User: The target is the formate hydrogenlyase maturation protein HycH: MSETVVFSQLSRKFIDENDATPAEAQQVVYYSLAIGHHLGIIDCLEAALSCPWEAYLAWIATLEEGSEARRKMEGVPKYGEIVIDFNHVQMLAHAFDRALAVQTPEQQAWSKQMLSMLHDIHQESAIYLMVRRHRD

The starting nanobody, numbered sequentially, is: QVKLQQSGGGLVQPGGSLRLSCAASESLLDFLITGWYRQAPGNQRELVATIFIGGFALYADSVKGRFTISRDNAKNTVYLQMNNLEPGDTAVYYCNLQLLLPGGRREEYWGQGTQVTVSS

Predicted starting complex, target first:
């Protein structure tokens, strides 16, 4: 019934250093425990931002049609997930900052959170974003 | 080439204030990211404050509430207001502007640096 788009900030730290794992990420942690070696990856699945599916689509539609930034963010509906790393920071920050002027208050708040995460990646390349479609 | 001219540093007592300025030779509205960095001897350069074009400002925890980044787009100038200065704020401060070029490359422009010394 409920579908969301979840932004997870990745870290190279192990899960025990980051015990404030959200409930949805705890299930991912449980299934990944058999791998053992990937506990650091699991704590990077902590949700940074979650948007209802239809609201995400409307938000990304505020980005300029045909732009690289819009194509990147449209990867979520197309592939189910995308990864945002240091190489995407400036391009996405530009698009979201420009789009602020035409966005609803909710969309602007999401864009500001995106810009904040992009700035974090810019300064620490160990941080990546995983943006995934999530069905309950 | 974009030129950044910094001013406003100096020697100040603890608890004092300084305002750093960074005048750009071109419009600040051409730059996606505006920020201030600092570097103390023996340390890595660290981000102090940033302002995105849409008004989002980000500060390092060590300066939050004491420092304010602002800009005057008509004067192509970015500012760092530094209040309640502490000896740990002693560093060379650099302004930084980032321009996105056609084709996706980025050019970064740094000011010449401004010494700030907080000493009793």

Advisor: All structures and outcomes here are computed, so any statement about binding is a prediction of interface quality, untested by experiment.

User: What does Leu58Asn do in the nanobody's CDR2?

Advisor: The predicted effect is negative. Leu58 rests against the target's His119, while the Asn candidate cannot be placed reliably. A smaller, polar side chain may cover that ring less well.

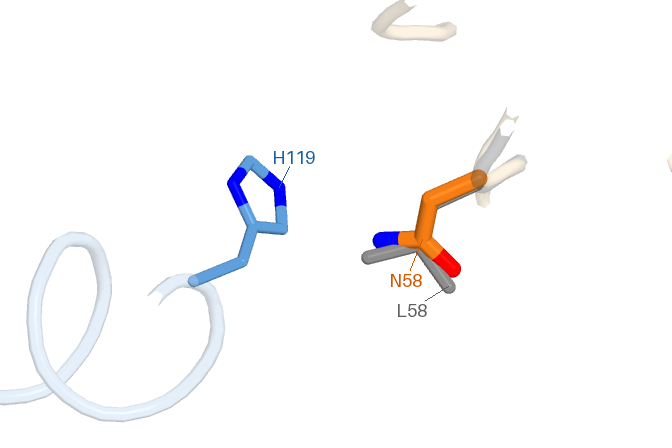
Leu58Asn overlaid on the parent's pose near His119, with the old side chain gray, the new one orange and target residues blue. Throughout, dashed lines are the polar contacts of just the one model drawn; the text counts only contacts that most of the models share.

User: And Leu32Lys in CDR1?

Advisor: This candidate is expected to be a weaker binder. Leu32 lies against the target's Gln90 and His94, and with Lys no dependable pose emerges. A charge probably suits this spot less than a hydrophobic group.

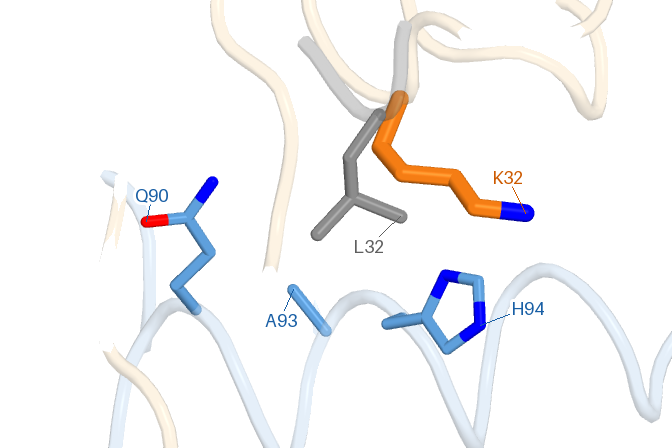
Leu32Lys on the parent's pose, near the target's Gln90 and His94.

User: What about Phe52Lys with Ile53Lys in CDR2?

Advisor: The pair has a negative predicted effect. Phe52 covers the target's Leu115 and His119, and Ile53 touches its Asp97. Lysine could in principle pair with that aspartate, but the pose becomes uncertain, perhaps because hydrophobic contact is lost.

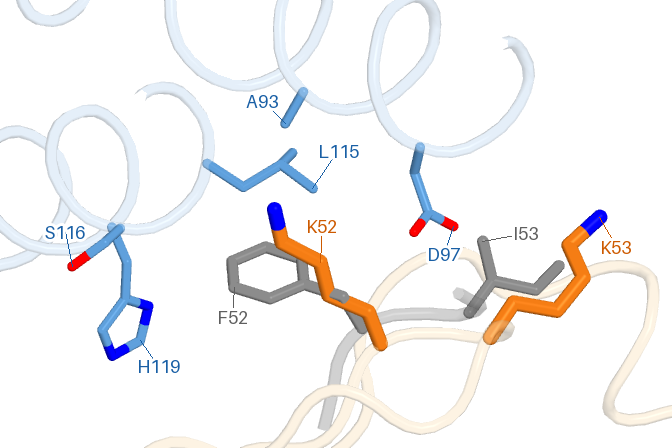
Phe52Lys and Ile53Lys on the parent's pose, near the target's Asp97, Leu115 and His119.

User: Phe52His and Gly54Met, plus Leu99Tyr in CDR3?

Advisor: A weaker binder is expected. The parent's Gly54 backbone hydrogen-bonds to the target's Asp97, while Leu99 has no consistent contact. The candidate finds no trustworthy pose. A more polar ring at 52 or crowding at 54 might be responsible.

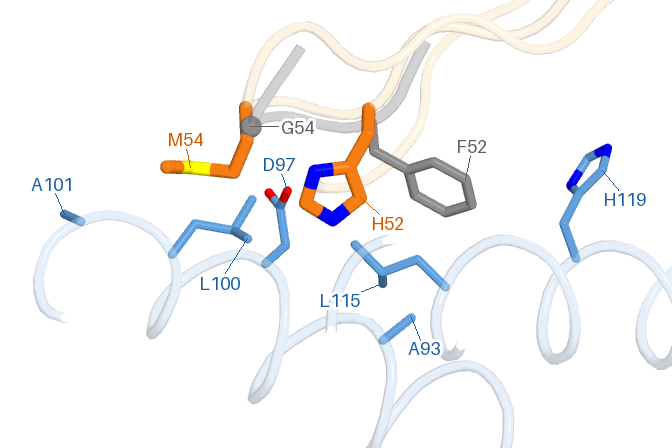
Gly54Met and Phe52His on the parent's pose, near the target's Asp97, Leu115 and His119.

User: How do Phe56Ser, Ala57Lys and Leu58Arg fare in CDR2?

Advisor: The predicted effect is strongly positive, and this becomes the parent. Of the old residues, only Leu58 consistently touched the target, at His119. In a shifted pose, Arg58 forms a salt bridge with the target's Asp120, hydrogen-bonds to Ser116 and its backbone, and lies along His119 and Gln123. Ser56 touches Ser116 and hydrogen-bonds to His119, which Lys57 only grazes. The nanobody's Phe52 also reaches the target's Val89 and Leu118. The new polar network plausibly explains the gain, though this candidate cannot separate the mutations.

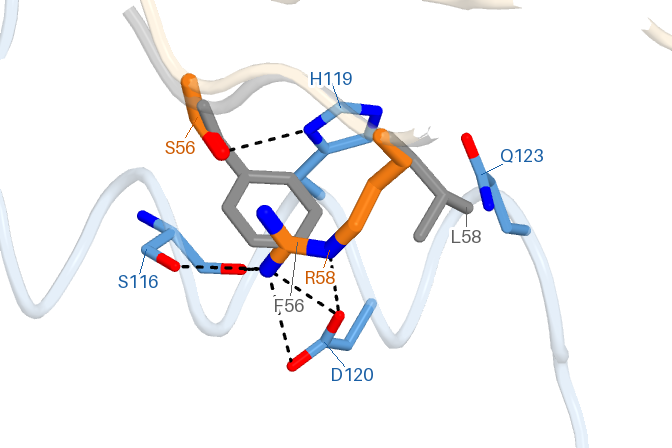
Leu58Arg and Phe56Ser near the target's Ser116, His119, Asp120 and Gln123, with the old binder laid onto the new pose.

User: What does Ile33Glu do in CDR1?

Advisor: It is expected to be a much weaker binder. Ile33 touches the target's His122; Glu keeps that contact and adds hydrogen bonds to His119 and Gln123, while the nanobody's Phe52 loses the target's Val89. The contacts do not readily explain the drop. Stripping water from a carboxylate may cost more than its bonds repay.

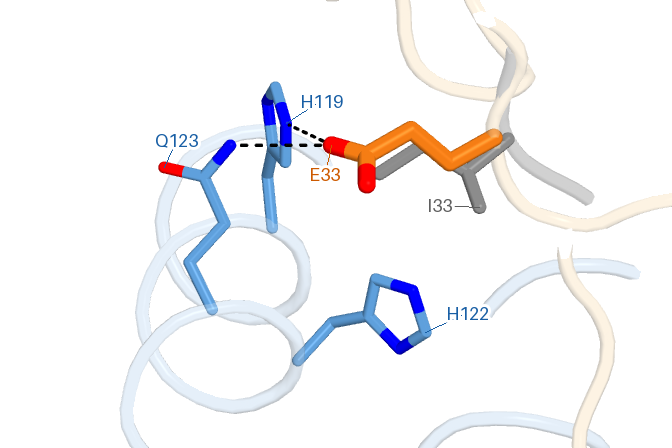
Ile33Glu beside the target's His119, His122 and Gln123.

User: And Ile33Ser with Leu100Glu in CDR3?

Advisor: The predicted effect is strongly negative. Ile33 meets the target's His122 and Leu100 its Gln90 and His94, but the candidate has no reliable placement. Both mutations remove hydrophobic surface, and either could matter.

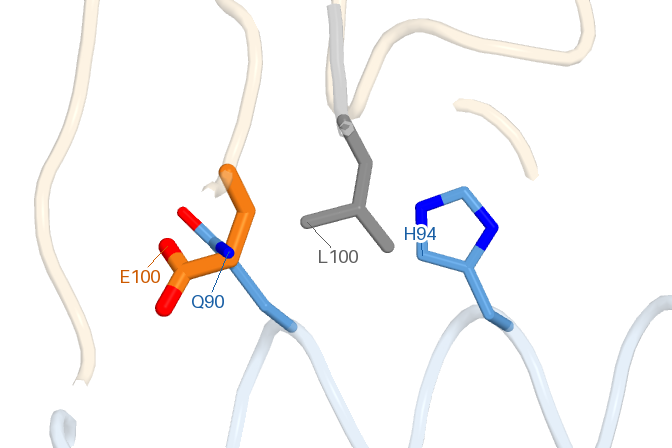
Leu100Glu on the parent's pose, near the target's Gln90 and His94.

User: What about Ile33Phe?

Advisor: This is expected to be a stronger binder and becomes the parent. Where Ile reached only the target's His122, Phe spans His119, His122 and Gln123, although the nanobody's Ile53 loses contact with the target's His94. A broad, nonpolar ring probably covers these flat side chains without the cost of burying a polar group.

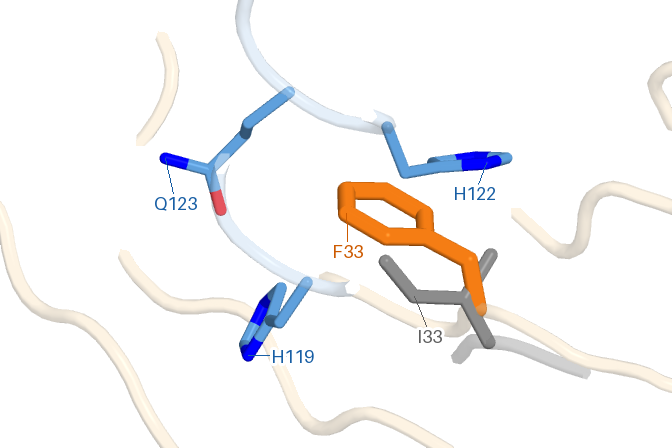
Ile33Phe beside the target's His119, His122 and Gln123.

User: Leu32Ile with Thr50Ser in CDR2?

Advisor: The predicted effect is positive, so both carry forward. Ile32 keeps leucine's contacts with the target's Gln90 and His94 and adds His122. Ser50 preserves threonine's hydrogen bonds to the target's His119 and Gln123. The nanobody also gains hydrogen bonds from its Asp30 backbone to the target's His94 and from its Arg106 to His122. These conservative changes may refine the fit, but neither can be credited alone.

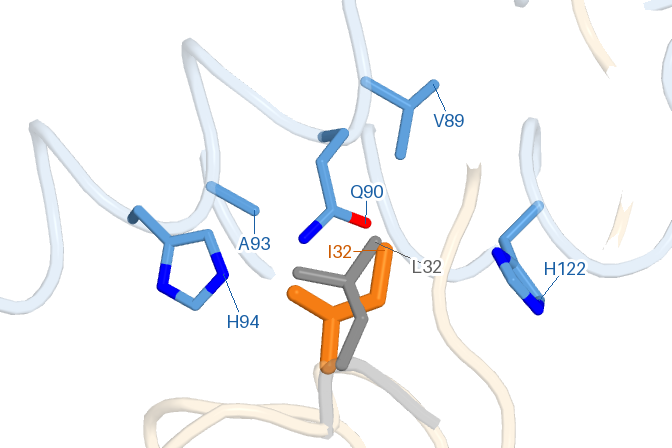
Leu32Ile near the target's Gln90, His94 and His122.

User: What happens with Arg58Leu?

Advisor: A far weaker binder is expected. Leucine can neither form the salt bridge to the target's Asp120 nor replace arginine's hydrogen bonds to Ser116, and the pose becomes unreliable. This single reversal suggests that Arg58 anchors the interface.

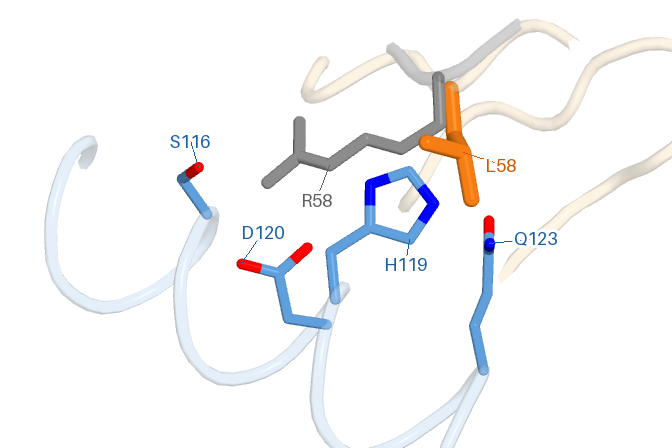
Arg58Leu on the parent's pose, near the target's Ser116, His119, Asp120 and Gln123.

User: Ser50Asn and Ser56Gln, plus Gly104Met in CDR3?

Advisor: Together their predicted effect is strongly negative. Asn50 still hydrogen-bonds to the target's His119 but loses Gln123. Gln56 keeps a hydrogen bond to His119 but loses serine's backbone bond and close fit there. Met104 engages the target's Phe86 and Asn87, which glycine only brushed, while the nanobody's Asp30 and Ile32 lose the target's His94. The larger amides may fit poorly where serines sat.

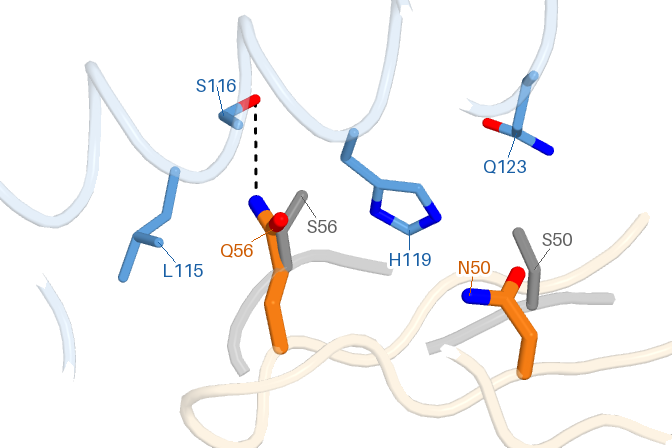
Ser56Gln and Ser50Asn near the target's Ser116, His119 and Gln123.

User: How about Phe33Tyr with Phe52Trp?

Advisor: The candidate is expected to bind much more weakly. Tyr33 keeps the target's His122 but loses His119 and Gln123. Trp52 trades the target's Ala93 for Val89 and hydrogen-bonds to the backbone of its Leu115. Meanwhile the nanobody's Ser50 loses its hydrogen bonds to the target's His119 and Gln123, so the extra bulk may disturb neighboring contacts.

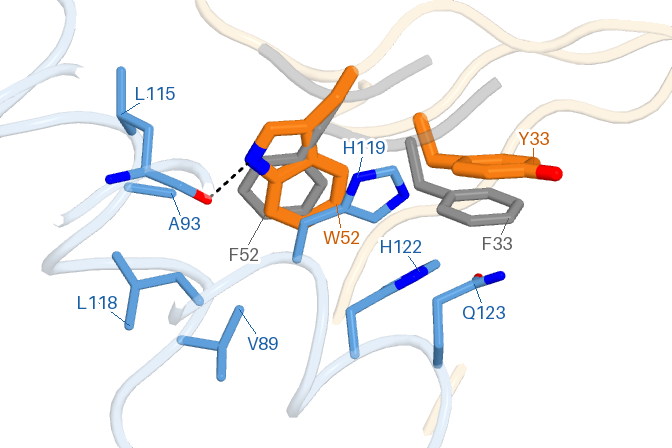
Phe52Trp and Phe33Tyr near the target's Leu115, Leu118, His119 and His122.

User: Phe52Gln, Lys57Ala and Arg58Tyr?

Advisor: Here the predicted effect is sharply negative, with no dependable pose. The parent's Phe52 nestles among the target's Ala93, Leu115, Leu118, His119 and His122, a partly hydrophobic patch that probably suits glutamine poorly. Tyr58 cannot replace arginine's salt bridge, while Lys57 had little contact to lose.

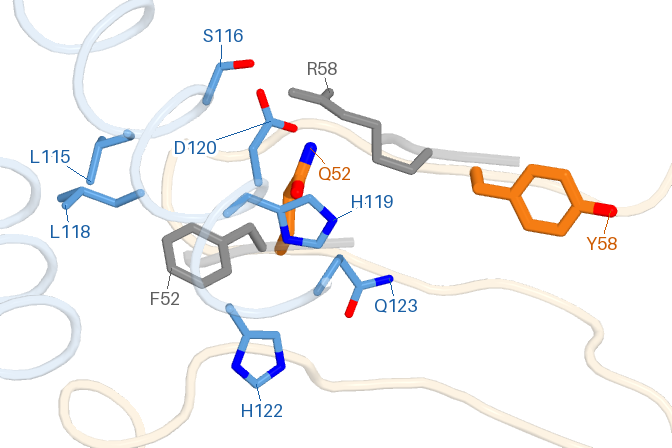
Phe52Gln and Arg58Tyr near the target's Leu115, Leu118, His119 and Asp120.

User: And Ile32Leu with Arg58Leu?

Advisor: It is expected to be a much weaker binder. Ile32 touches the target's Gln90, His94 and His122, and Arg58 pairs with its Asp120; with both reverted, placement is uncertain. Arg58Leu did this alone, so little is learned about position 32.

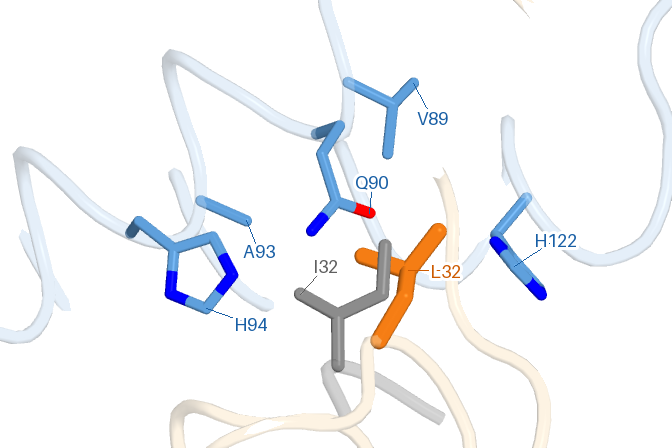
Ile32Leu on the parent's pose, near the target's Gln90, His94 and His122.

User: What about Phe52Asn with Ser56Gln?

Advisor: A large negative effect is predicted, and no reliable pose remains. Asn52 probably cannot fill the ring's place against the target's Leu115 and Leu118, and Gln56 may disrupt serine's fit against its His119.

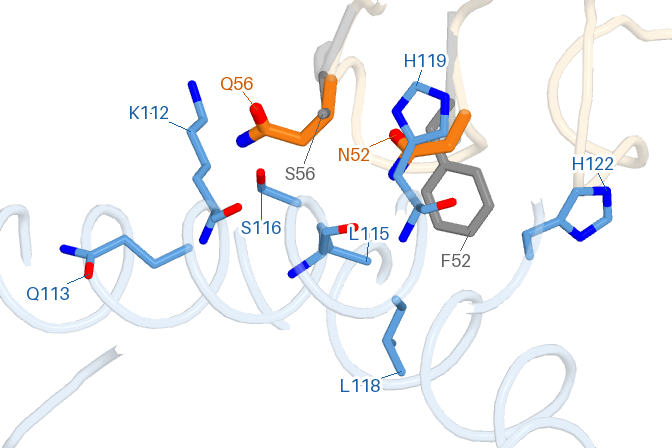
Phe52Asn and Ser56Gln on the parent's pose, near the target's Leu115, Ser116, Leu118 and His119.

User: Ile51Tyr and Ile53Thr in CDR2, with Leu100Gln?

Advisor: The predicted effect is about neutral, so the parent stays. Tyr51, like isoleucine, only skims the target's His119. Thr53 keeps the target's Asp97 but loses Ala93. Gln100 gives up leucine's nonpolar contacts with the target's Phe86, Val89, Gln90 and His122, but hydrogen-bonds to the backbone of Phe86 and Gln90. Gains and losses may cancel.

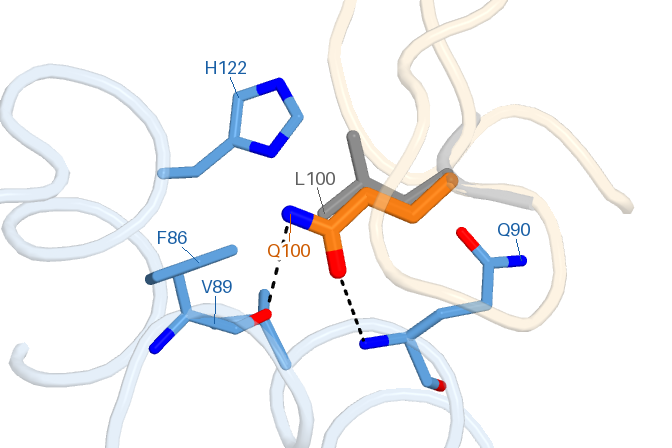
Leu100Gln near the target's Phe86, Val89, Gln90 and His122.

User: Which design comes out best, and what does this target want?

Advisor: The best carries Leu32Ile, Ile33Phe, Thr50Ser, Phe56Ser, Ala57Lys and Leu58Arg. It has a confidently modelled interface and is expected to be a much stronger binder than the start. Its sequence is: QVKLQQSGGGLVQPGGSLRLSCAASESLLDFIFTGWYRQAPGNQRELVASIFIGGSKRYADSVKGRFTISRDNAKNTVYLQMNNLEPGDTAVYYCNLQLLLPGGRREEYWGQGTQVTVSS

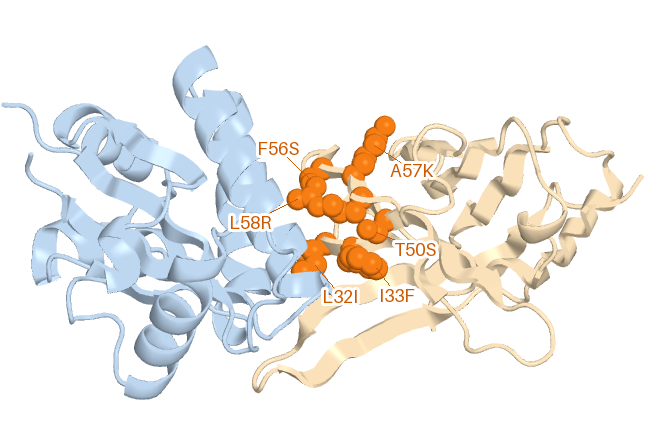
The final complex, with the target pale blue, the binder pale orange and side chains that differ from the start as orange spheres.

The predictions favor nonpolar cover and well-placed polar groups around the target's helical stretch from Leu115 to Gln123. The best-supported choices are the nanobody's Arg58, pairing with the target's Asp120 and Ser116, and its Phe33, spanning the target's His119, His122 and Gln123. They also favor keeping Phe52 against the target's Leu115 and Leu118, though every replacement there came with other mutations. Small hydroxyl side chains at 50 and 56 suit the target's His119, and an aliphatic residue at 32 suits its Gln90 and His94. Positions 51, 53 and 100 appear more tolerant.

The predictions disfavor losing Arg58, placing Lys at 32 or Glu at 33 and, less certainly, making 52 polar, enlarging the rings at 33 and 52, or enlarging the serines. Extra hydrogen bonds alone do not ensure a stronger predicted binder.